The starting design was an antibody Fv set against an FmdB zinc ribbon domain-containing regulatory protein from an Acidobacteriota bacterium.

Target: MKNNFAFTHWGCFDCRKSFAKDASDEPRKCPECANLMIDMGAYFEPPRRLNKKRWAVMKVLADYDYRFNTKDSKVYIQNRILQAKNPRVADVIERIELERQRKQDS

Starting design: VH: DVQLQESGPSLVKPSQTLSLTCSVTGDSVTSNKWSWIRKFPGNRLEYMGYVNREGDAQYNPSLKSRISITRDTSKNQYYLDLNSVTTEDTATYYCANYLLVYWGQGTLVTVSA VL: DIVLTQSPATLSVTPGNSVSLSCRASQSVDLYLHWYQQKSHESPRLLIKYATIRESGIPSRFSGSGSGTDFTLSINSVETEDFGMYFCQQSLFSPFTFGGGTKLEIK

Structure prediction before any mutation:
């Protein structure tokens, strides 16, 4: 059997960095700024550090407790939330709120 | 319909610890991130810090380890402790969720000898 | 810390007229700028989140605009219940910070 612990990606939105850790670990503070990090999920692909706009969009997802816990969640976000190359924060929030309404209705 | 209510003393002497409680109803204290904010005389608001779902806290650096935010899941409450207070800590203290949508009513704490 | 500068400090208006309140950030906060109303003896009330999105239950006469460093709250046809303090708040960088406020008062 291949040695595959599930890793998850912890994001620091103040530093625009992420850190992959074993899922059993809890690396809760950013080693650069000491602020709390957010577990974004195993399928989180952090933007390039200098892409401030994309990091801002990802922070909206974190604010609304969205996590990239499945491969489908990455595809879903791109297909449902981030259809434009550079989506606006307001558009992302609207789509997240619509998604939450559908789950309540189902 | 989350509701938050602050409680605690209205008068604290300098050098003592200011301790406040926020009682949460309509949600579990472990299901959200919860904040403390204060408003000084003269209408200046300061974000003090929060506790996350895992029980870890992050604080405004301006408070320099004088602050502690903790919770009690069995009572569905979270707490503010601010030690070594001075008259400059006189303010109205609010509890709120992390996104600052739900606020308590606020409680005025005066620090005076 | 991100400094949010609100202007004017006080804005006098006759009910029925429209106003705009300014908030400037010391560096870009993207759209992570929120507007609150606070009346005497009340808690802050979220009006606008993420610069432009009206919170549920907020009247349509309130609107927000701007991005980056320059933000505006507009109130079309001010009503008597609108008088009070208005604060902007940023949530992109820790710690969250608030503007100094604009007092909206009857002329």

All structures and binding effects here were computed, not measured in a laboratory. H: and L: mark the antibody's heavy and light chains, each numbered sequentially; unprefixed residues belong to the target.

The light chain lay across the target's helices, with L:Tyr32 against Ala56, Lys59 and Val60, and L:Tyr50 against Tyr64, Val89 and Ile93. L:Ser94 reached loop residue Asp14, while CDR-H2 met the loops at Leu36 and Asp65. This design was the first lead.

## Candidate 1

Swapping L:Leu31 to Ser and L:Tyr32 to Lys gave a form predicted to grip the target far less tightly. No reliable pose emerged. In CDR-L1, the leucine had rested on Val89, and the tyrosine had hydrogen-bonded to the Ala56 and Val60 backbone. Smaller or charged replacements probably filled this surface poorly.

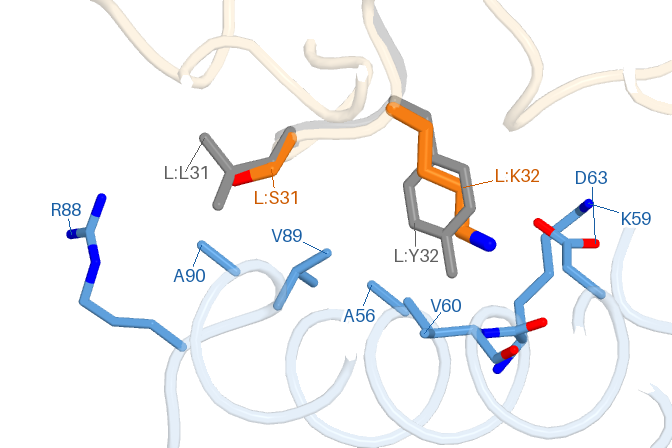
L:Leu31 to Ser and L:Tyr32 to Lys overlaid on the earlier pose near Lys59, Val60 and Val89, with old side chains gray, new ones orange and target residues blue. Throughout, dashed lines are the polar contacts of just the one model drawn; a bond that most other predictions lack is treated as absent in the text.

## Candidate 2

H:Ala57 to Trp with L:Ser94 to Tyr, versus the current lead: predicted weaker. The tryptophan only grazed Lys29 and Leu36. The tyrosine kept its backbone hydrogen bond to Asp14 but lost serine's side-chain bond. Gains elsewhere, including a salt bridge from H:Lys33 to Asp65, apparently did not compensate.

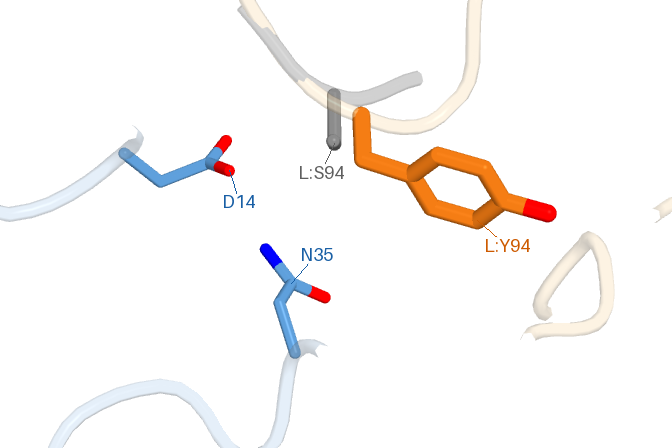
L:Ser94 to Tyr, with Asp14 and Asn35.

## Candidate 3

Given L:Thr52 to Asn, the variant was expected to roughly equal the current lead. This CDR-L2 threonine had only brushed Ala90, and asparagine made no lasting contact, so little seemed at stake.

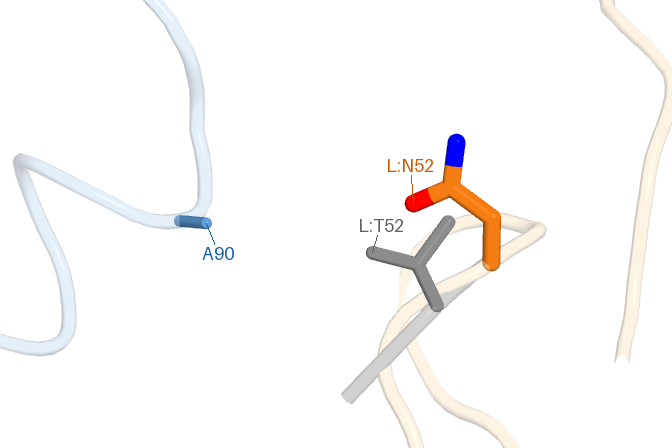
L:Thr52 to Asn, with Ala90.

## Candidate 4

With H:Arg53 swapped to Lys, the binder was modelled as an essentially unchanged partner. Lysine preserved the salt bridge from CDR-H2 to Asp65. It also avoided arginine's close approach to the like-charged Arg67, without evident benefit.

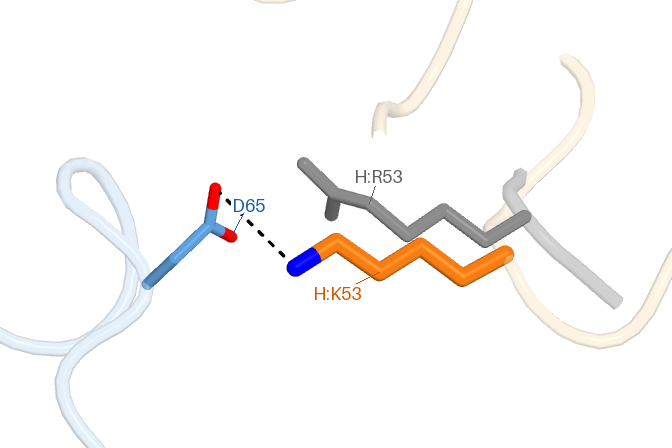
H:Arg53 to Lys, with Asp65.

## Candidate 5

The variant with L:Tyr50 to Arg and L:Thr52 to Glu was predicted to bind far worse. It could not be placed with confidence. The tyrosine had hydrogen-bonded to Asp63 and covered a largely hydrophobic patch. Putting a charge there was the likelier problem, though the glutamate may have contributed.

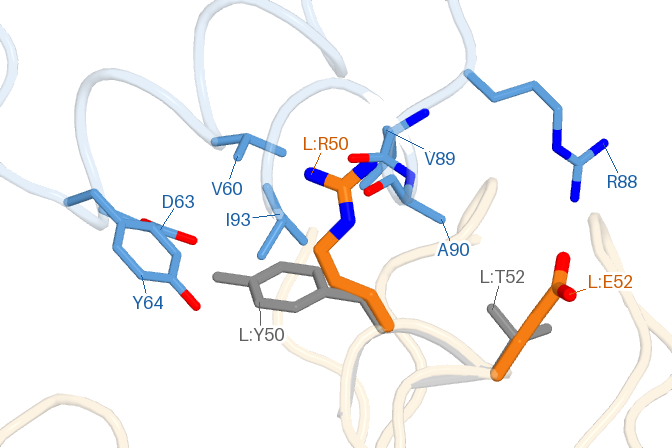
L:Tyr50 to Arg and L:Thr52 to Glu overlaid on the earlier pose near Tyr64, Val89, Ala90 and Ile93.

## Candidate 6

Swapping L:Leu92 to Pro and L:Ser94 to Trp reduced predicted binding. Proline lost a faint contact with Lys59, and tryptophan leaned on Asn35 without bonding to Asp14. Hydrogen bonds from L:Ser91 to Lys59 and L:Tyr32 to Val60 also vanished, suggesting that CDR-L3 and its neighbours had shifted.

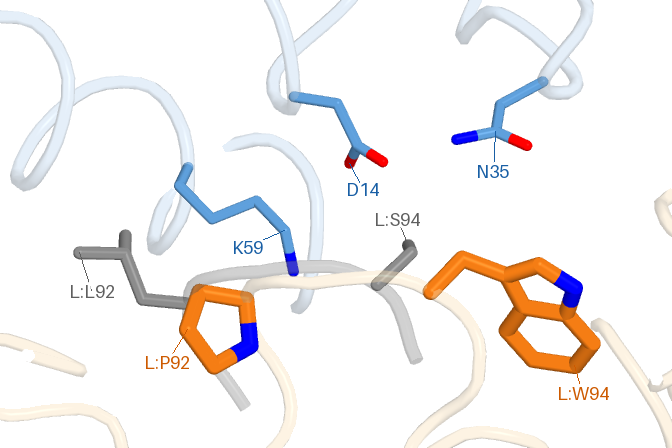
L:Leu92 to Pro and L:Ser94 to Trp, with Asp14, Asn35 and Lys59.

## Candidate 7

The form with L:Tyr50 to Phe and L:Ser94 to Arg held the target less tightly in the prediction. Phenylalanine kept Tyr64 and Ile93 but lost the Val89 contact and, lacking a hydroxyl, the Asp63 bond. Arginine gained a salt bridge to Asp14 and a bond to the Leu36 backbone, so extra polar contacts did not ensure a gain.

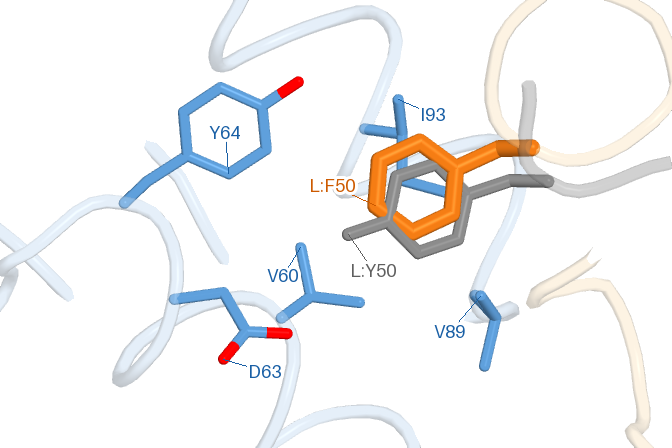
L:Tyr50 to Phe, with Asp63, Tyr64, Val89 and Ile93.

## Candidate 8

H:Asp56 to Tyr with L:Tyr32 to Arg, against the current lead: predicted far weaker. No dependable pose remained. The aspartate had rested on Leu36, but suspicion fell on L:Tyr32: as in candidate 1, a positive side chain had replaced a ring lying against the positive Lys59.

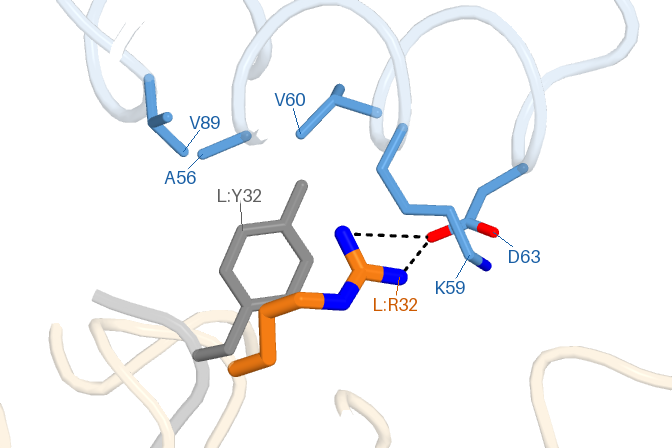
L:Tyr32 to Arg, with Ala56, Lys59 and Val60.

## Candidate 9

Given L:Ile53 to Leu and L:Ser94 to Tyr, binding was expected to about match the current lead's. Leucine covered Ala90 and Ile93 as isoleucine had. Tyrosine again lost the side-chain bond to Asp14, this time touching Asn35. That bond therefore looked dispensable, and tyrosine alone may not explain candidate 2.

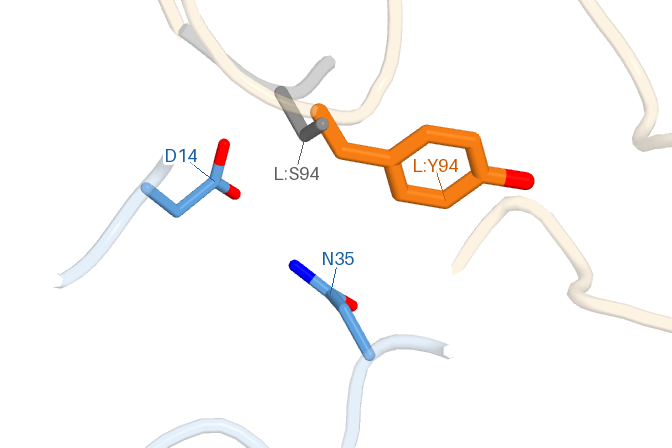
L:Ser94 to Tyr, with Asp14 and Asn35.

## Candidate 10

With H:Lys33 swapped to Gly, the target was predicted to find a much unchanged partner. This CDR-H1 lysine had only skimmed Ile38, and glycine made no stable contact. Light-chain contacts with Val89 and Ala90 also slipped, at no apparent cost.

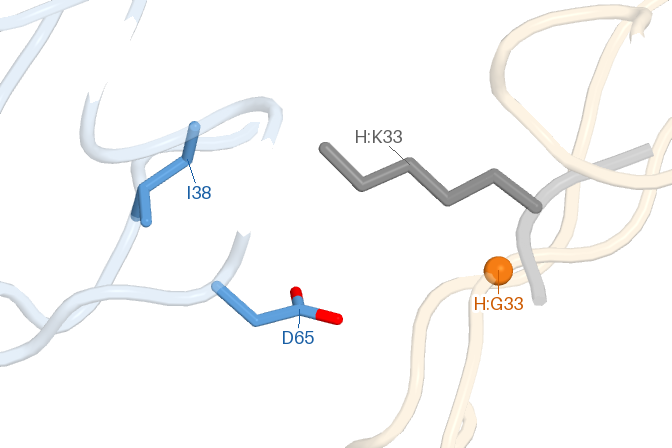
H:Lys33 to Gly, with Ile38 and Asp65.

## Candidate 11

The variant with L:Leu31 to Glu and L:Thr52 to Val was computed to bind better. Glutamate kept leucine's contact with Val89 while adding a hydrogen bond to its backbone and a salt bridge to Arg88. Valine, like threonine, hardly reached Ala90, and L:Tyr50 gained contact with Val60. Glutamate seemed the likelier contributor, though it was never tested alone. Both swaps were carried forward in the new lead.

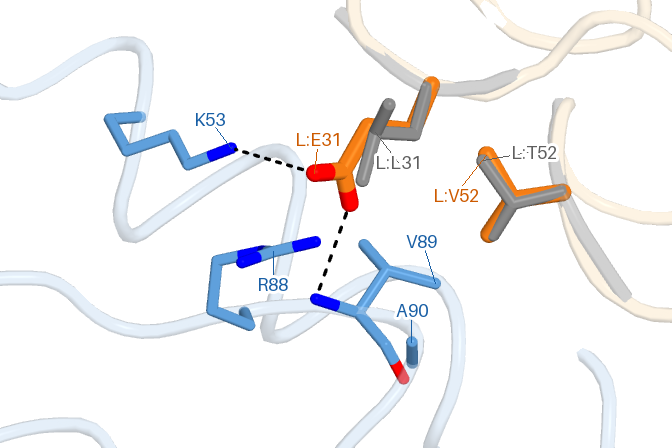
L:Leu31 to Glu and L:Thr52 to Val, with Arg88, Val89 and Ala90.

## Candidate 12

Swapping H:Arg53 to Asn and L:Lys49 to Glu sharply reduced predicted binding. The model found no convincing pose. The arginine had formed a salt bridge with Asp65, and the framework lysine one with Glu97. Asparagine merely removed a charge, whereas glutamate would have faced another acid and probably been repelled.

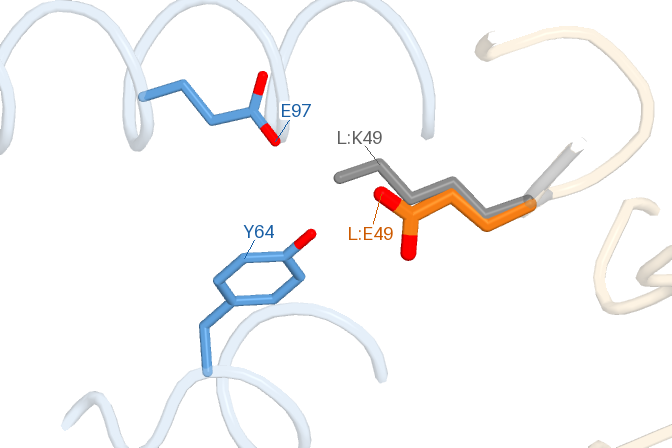
L:Lys49 to Glu overlaid on the earlier pose near Tyr64 and Glu97.

## Candidate 13

The H:Leu99 to His form was predicted to grip the target more tightly. This CDR-H3 leucine had simply leaned on Asp63. Histidine kept that contact, reached Tyr64 and hydrogen-bonded to the Asp63 backbone, as a polar ring can. That apparently outweighed losing L:Tyr50's bond to Asp63 and H:Tyr50's contact with Leu36. This candidate became the current lead.

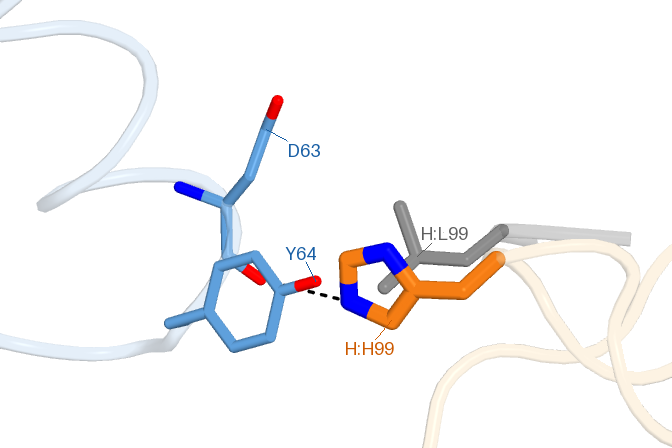
H:Leu99 to His, with Asp63 and Tyr64.

## Candidate 14

H:Asp56 to Val, versus the current lead: predicted about equivalent. Both side chains sat against Pro27 and Leu36, suggesting that this CDR-H2 contact did not need a charge.

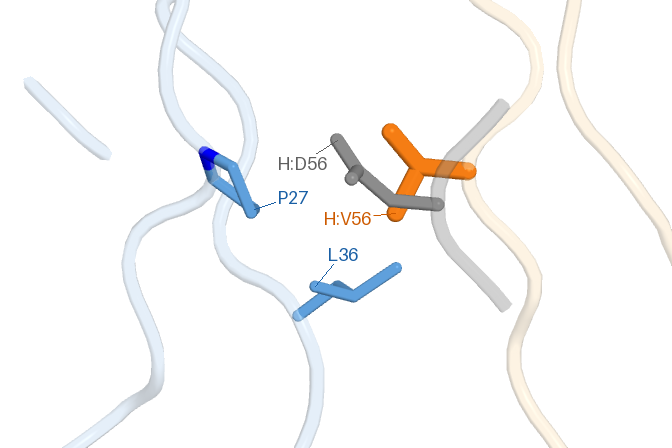
H:Asp56 to Val, with Pro27 and Leu36.

## Candidate 15

Given L:Ser91 to Asp and L:Leu92 to Asp, predicted binding fell far short of the current lead's. No trustworthy pose was found. The leucine had lain against Lys59, which the serine just touched. Acids might seem to suit a lysine, but the cost of shedding their water, or repulsion from nearby Asp14, may have dominated.

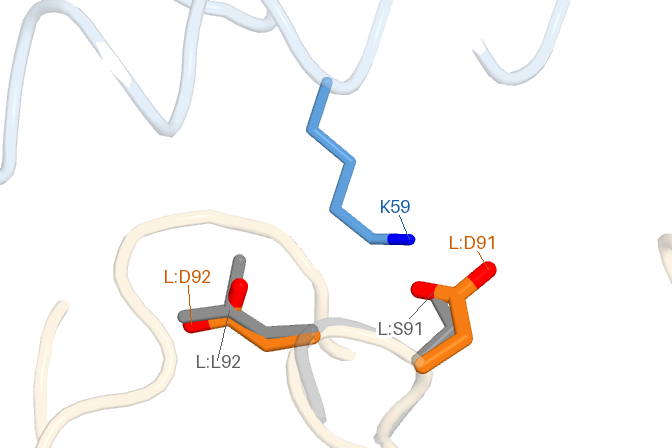
L:Ser91 to Asp and L:Leu92 to Asp overlaid on the earlier pose near Lys59.

## Candidate 16

With H:Asp56 to Trp and H:Gln58 to His, the binder was expected to be a similar partner. Tryptophan left Leu36 and spread over Trp10, Asp25, Glu26 and Pro27. Histidine stayed on Leu36 but lost glutamine's bond to its backbone and the Asn35 contact. H:Lys33 gained links to Asp63 and Asp65, so gains and losses may have cancelled.

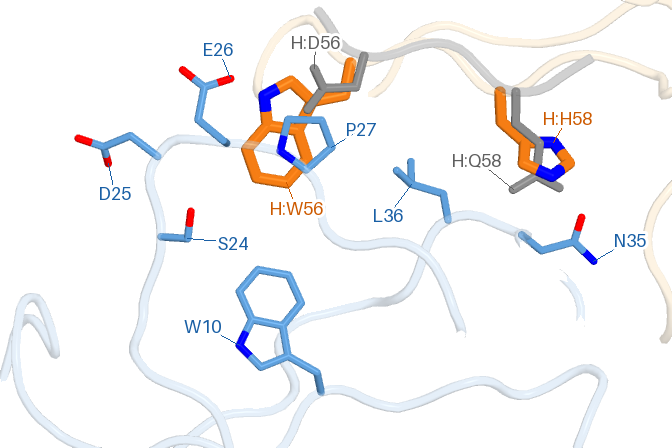
H:Asp56 to Trp and H:Gln58 to His, with Trp10, Pro27, Asn35 and Leu36.

## Candidate 17

The variant with H:Tyr50 to Asn and H:Arg53 to Ser was predicted to bind about the same. Neither new residue held a contact, so the Asp65 salt bridge disappeared, as did the touches of H:Tyr50 and H:Asp56 on Leu36. This tolerance pointed to L:Lys49 as the more damaging loss in candidate 12.

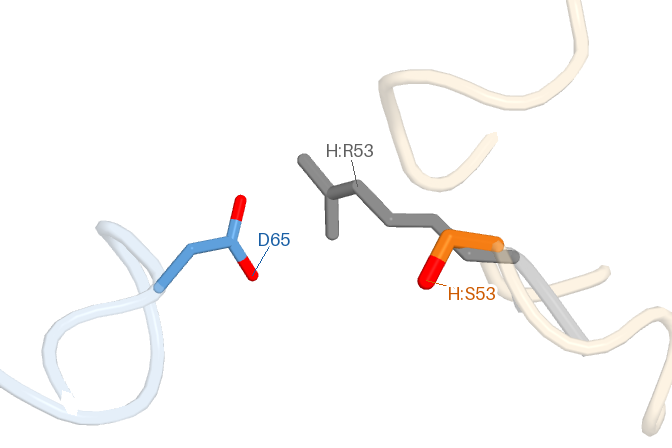
H:Arg53 to Ser, with Asp65.

## What the target favored

Candidate 13 was the best design, predicted to bind far better than the start, with a confidently modelled interface. It carried L:Leu31 to Glu, L:Thr52 to Val and H:Leu99 to His.

Final design: VH: DVQLQESGPSLVKPSQTLSLTCSVTGDSVTSNKWSWIRKFPGNRLEYMGYVNREGDAQYNPSLKSRISITRDTSKNQYYLDLNSVTTEDTATYYCANYHLVYWGQGTLVTVSA VL: DIVLTQSPATLSVTPGNSVSLSCRASQSVDEYLHWYQQKSHESPRLLIKYAVIRESGIPSRFSGSGSGTDFTLSINSVETEDFGMYFCQQSLFSPFTFGGGTKLEIK

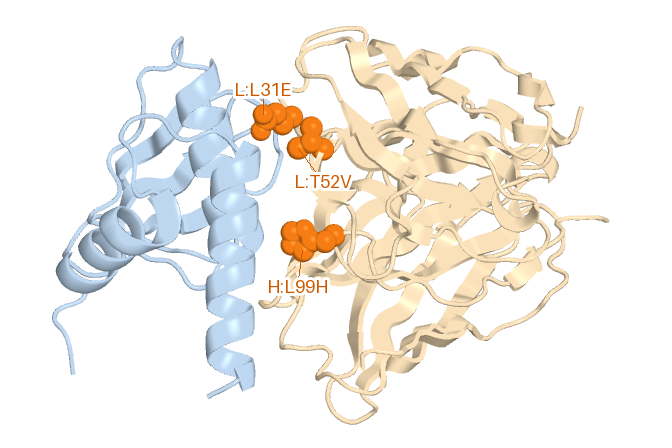
The whole final complex, target pale blue and binder pale orange, with changed side chains as orange spheres.

The predictions favored tyrosines at L:32 and L:50 to cover the helices, a positive residue at L:49 facing Glu97, and an aliphatic one at L:53 over Ala90 and Ile93. They also favored side chains that both packed and bonded to the target's backbone: H:His99 at Asp63, and L:Glu31 at Val89 and Ala90. The latter's salt bridge to Arg88 was absent from the final model, so its backbone bonding looked more dependable.

CDR-H2 positions 53 and 56 accepted varied side chains without predicted gain, and no candidate that replaced L:Ser94 improved on its lead. Although these were tested only in paired swaps, the predictions argued most strongly against positive charges at L:32 or L:50, an acid at L:49, and acids together at L:91 and L:92.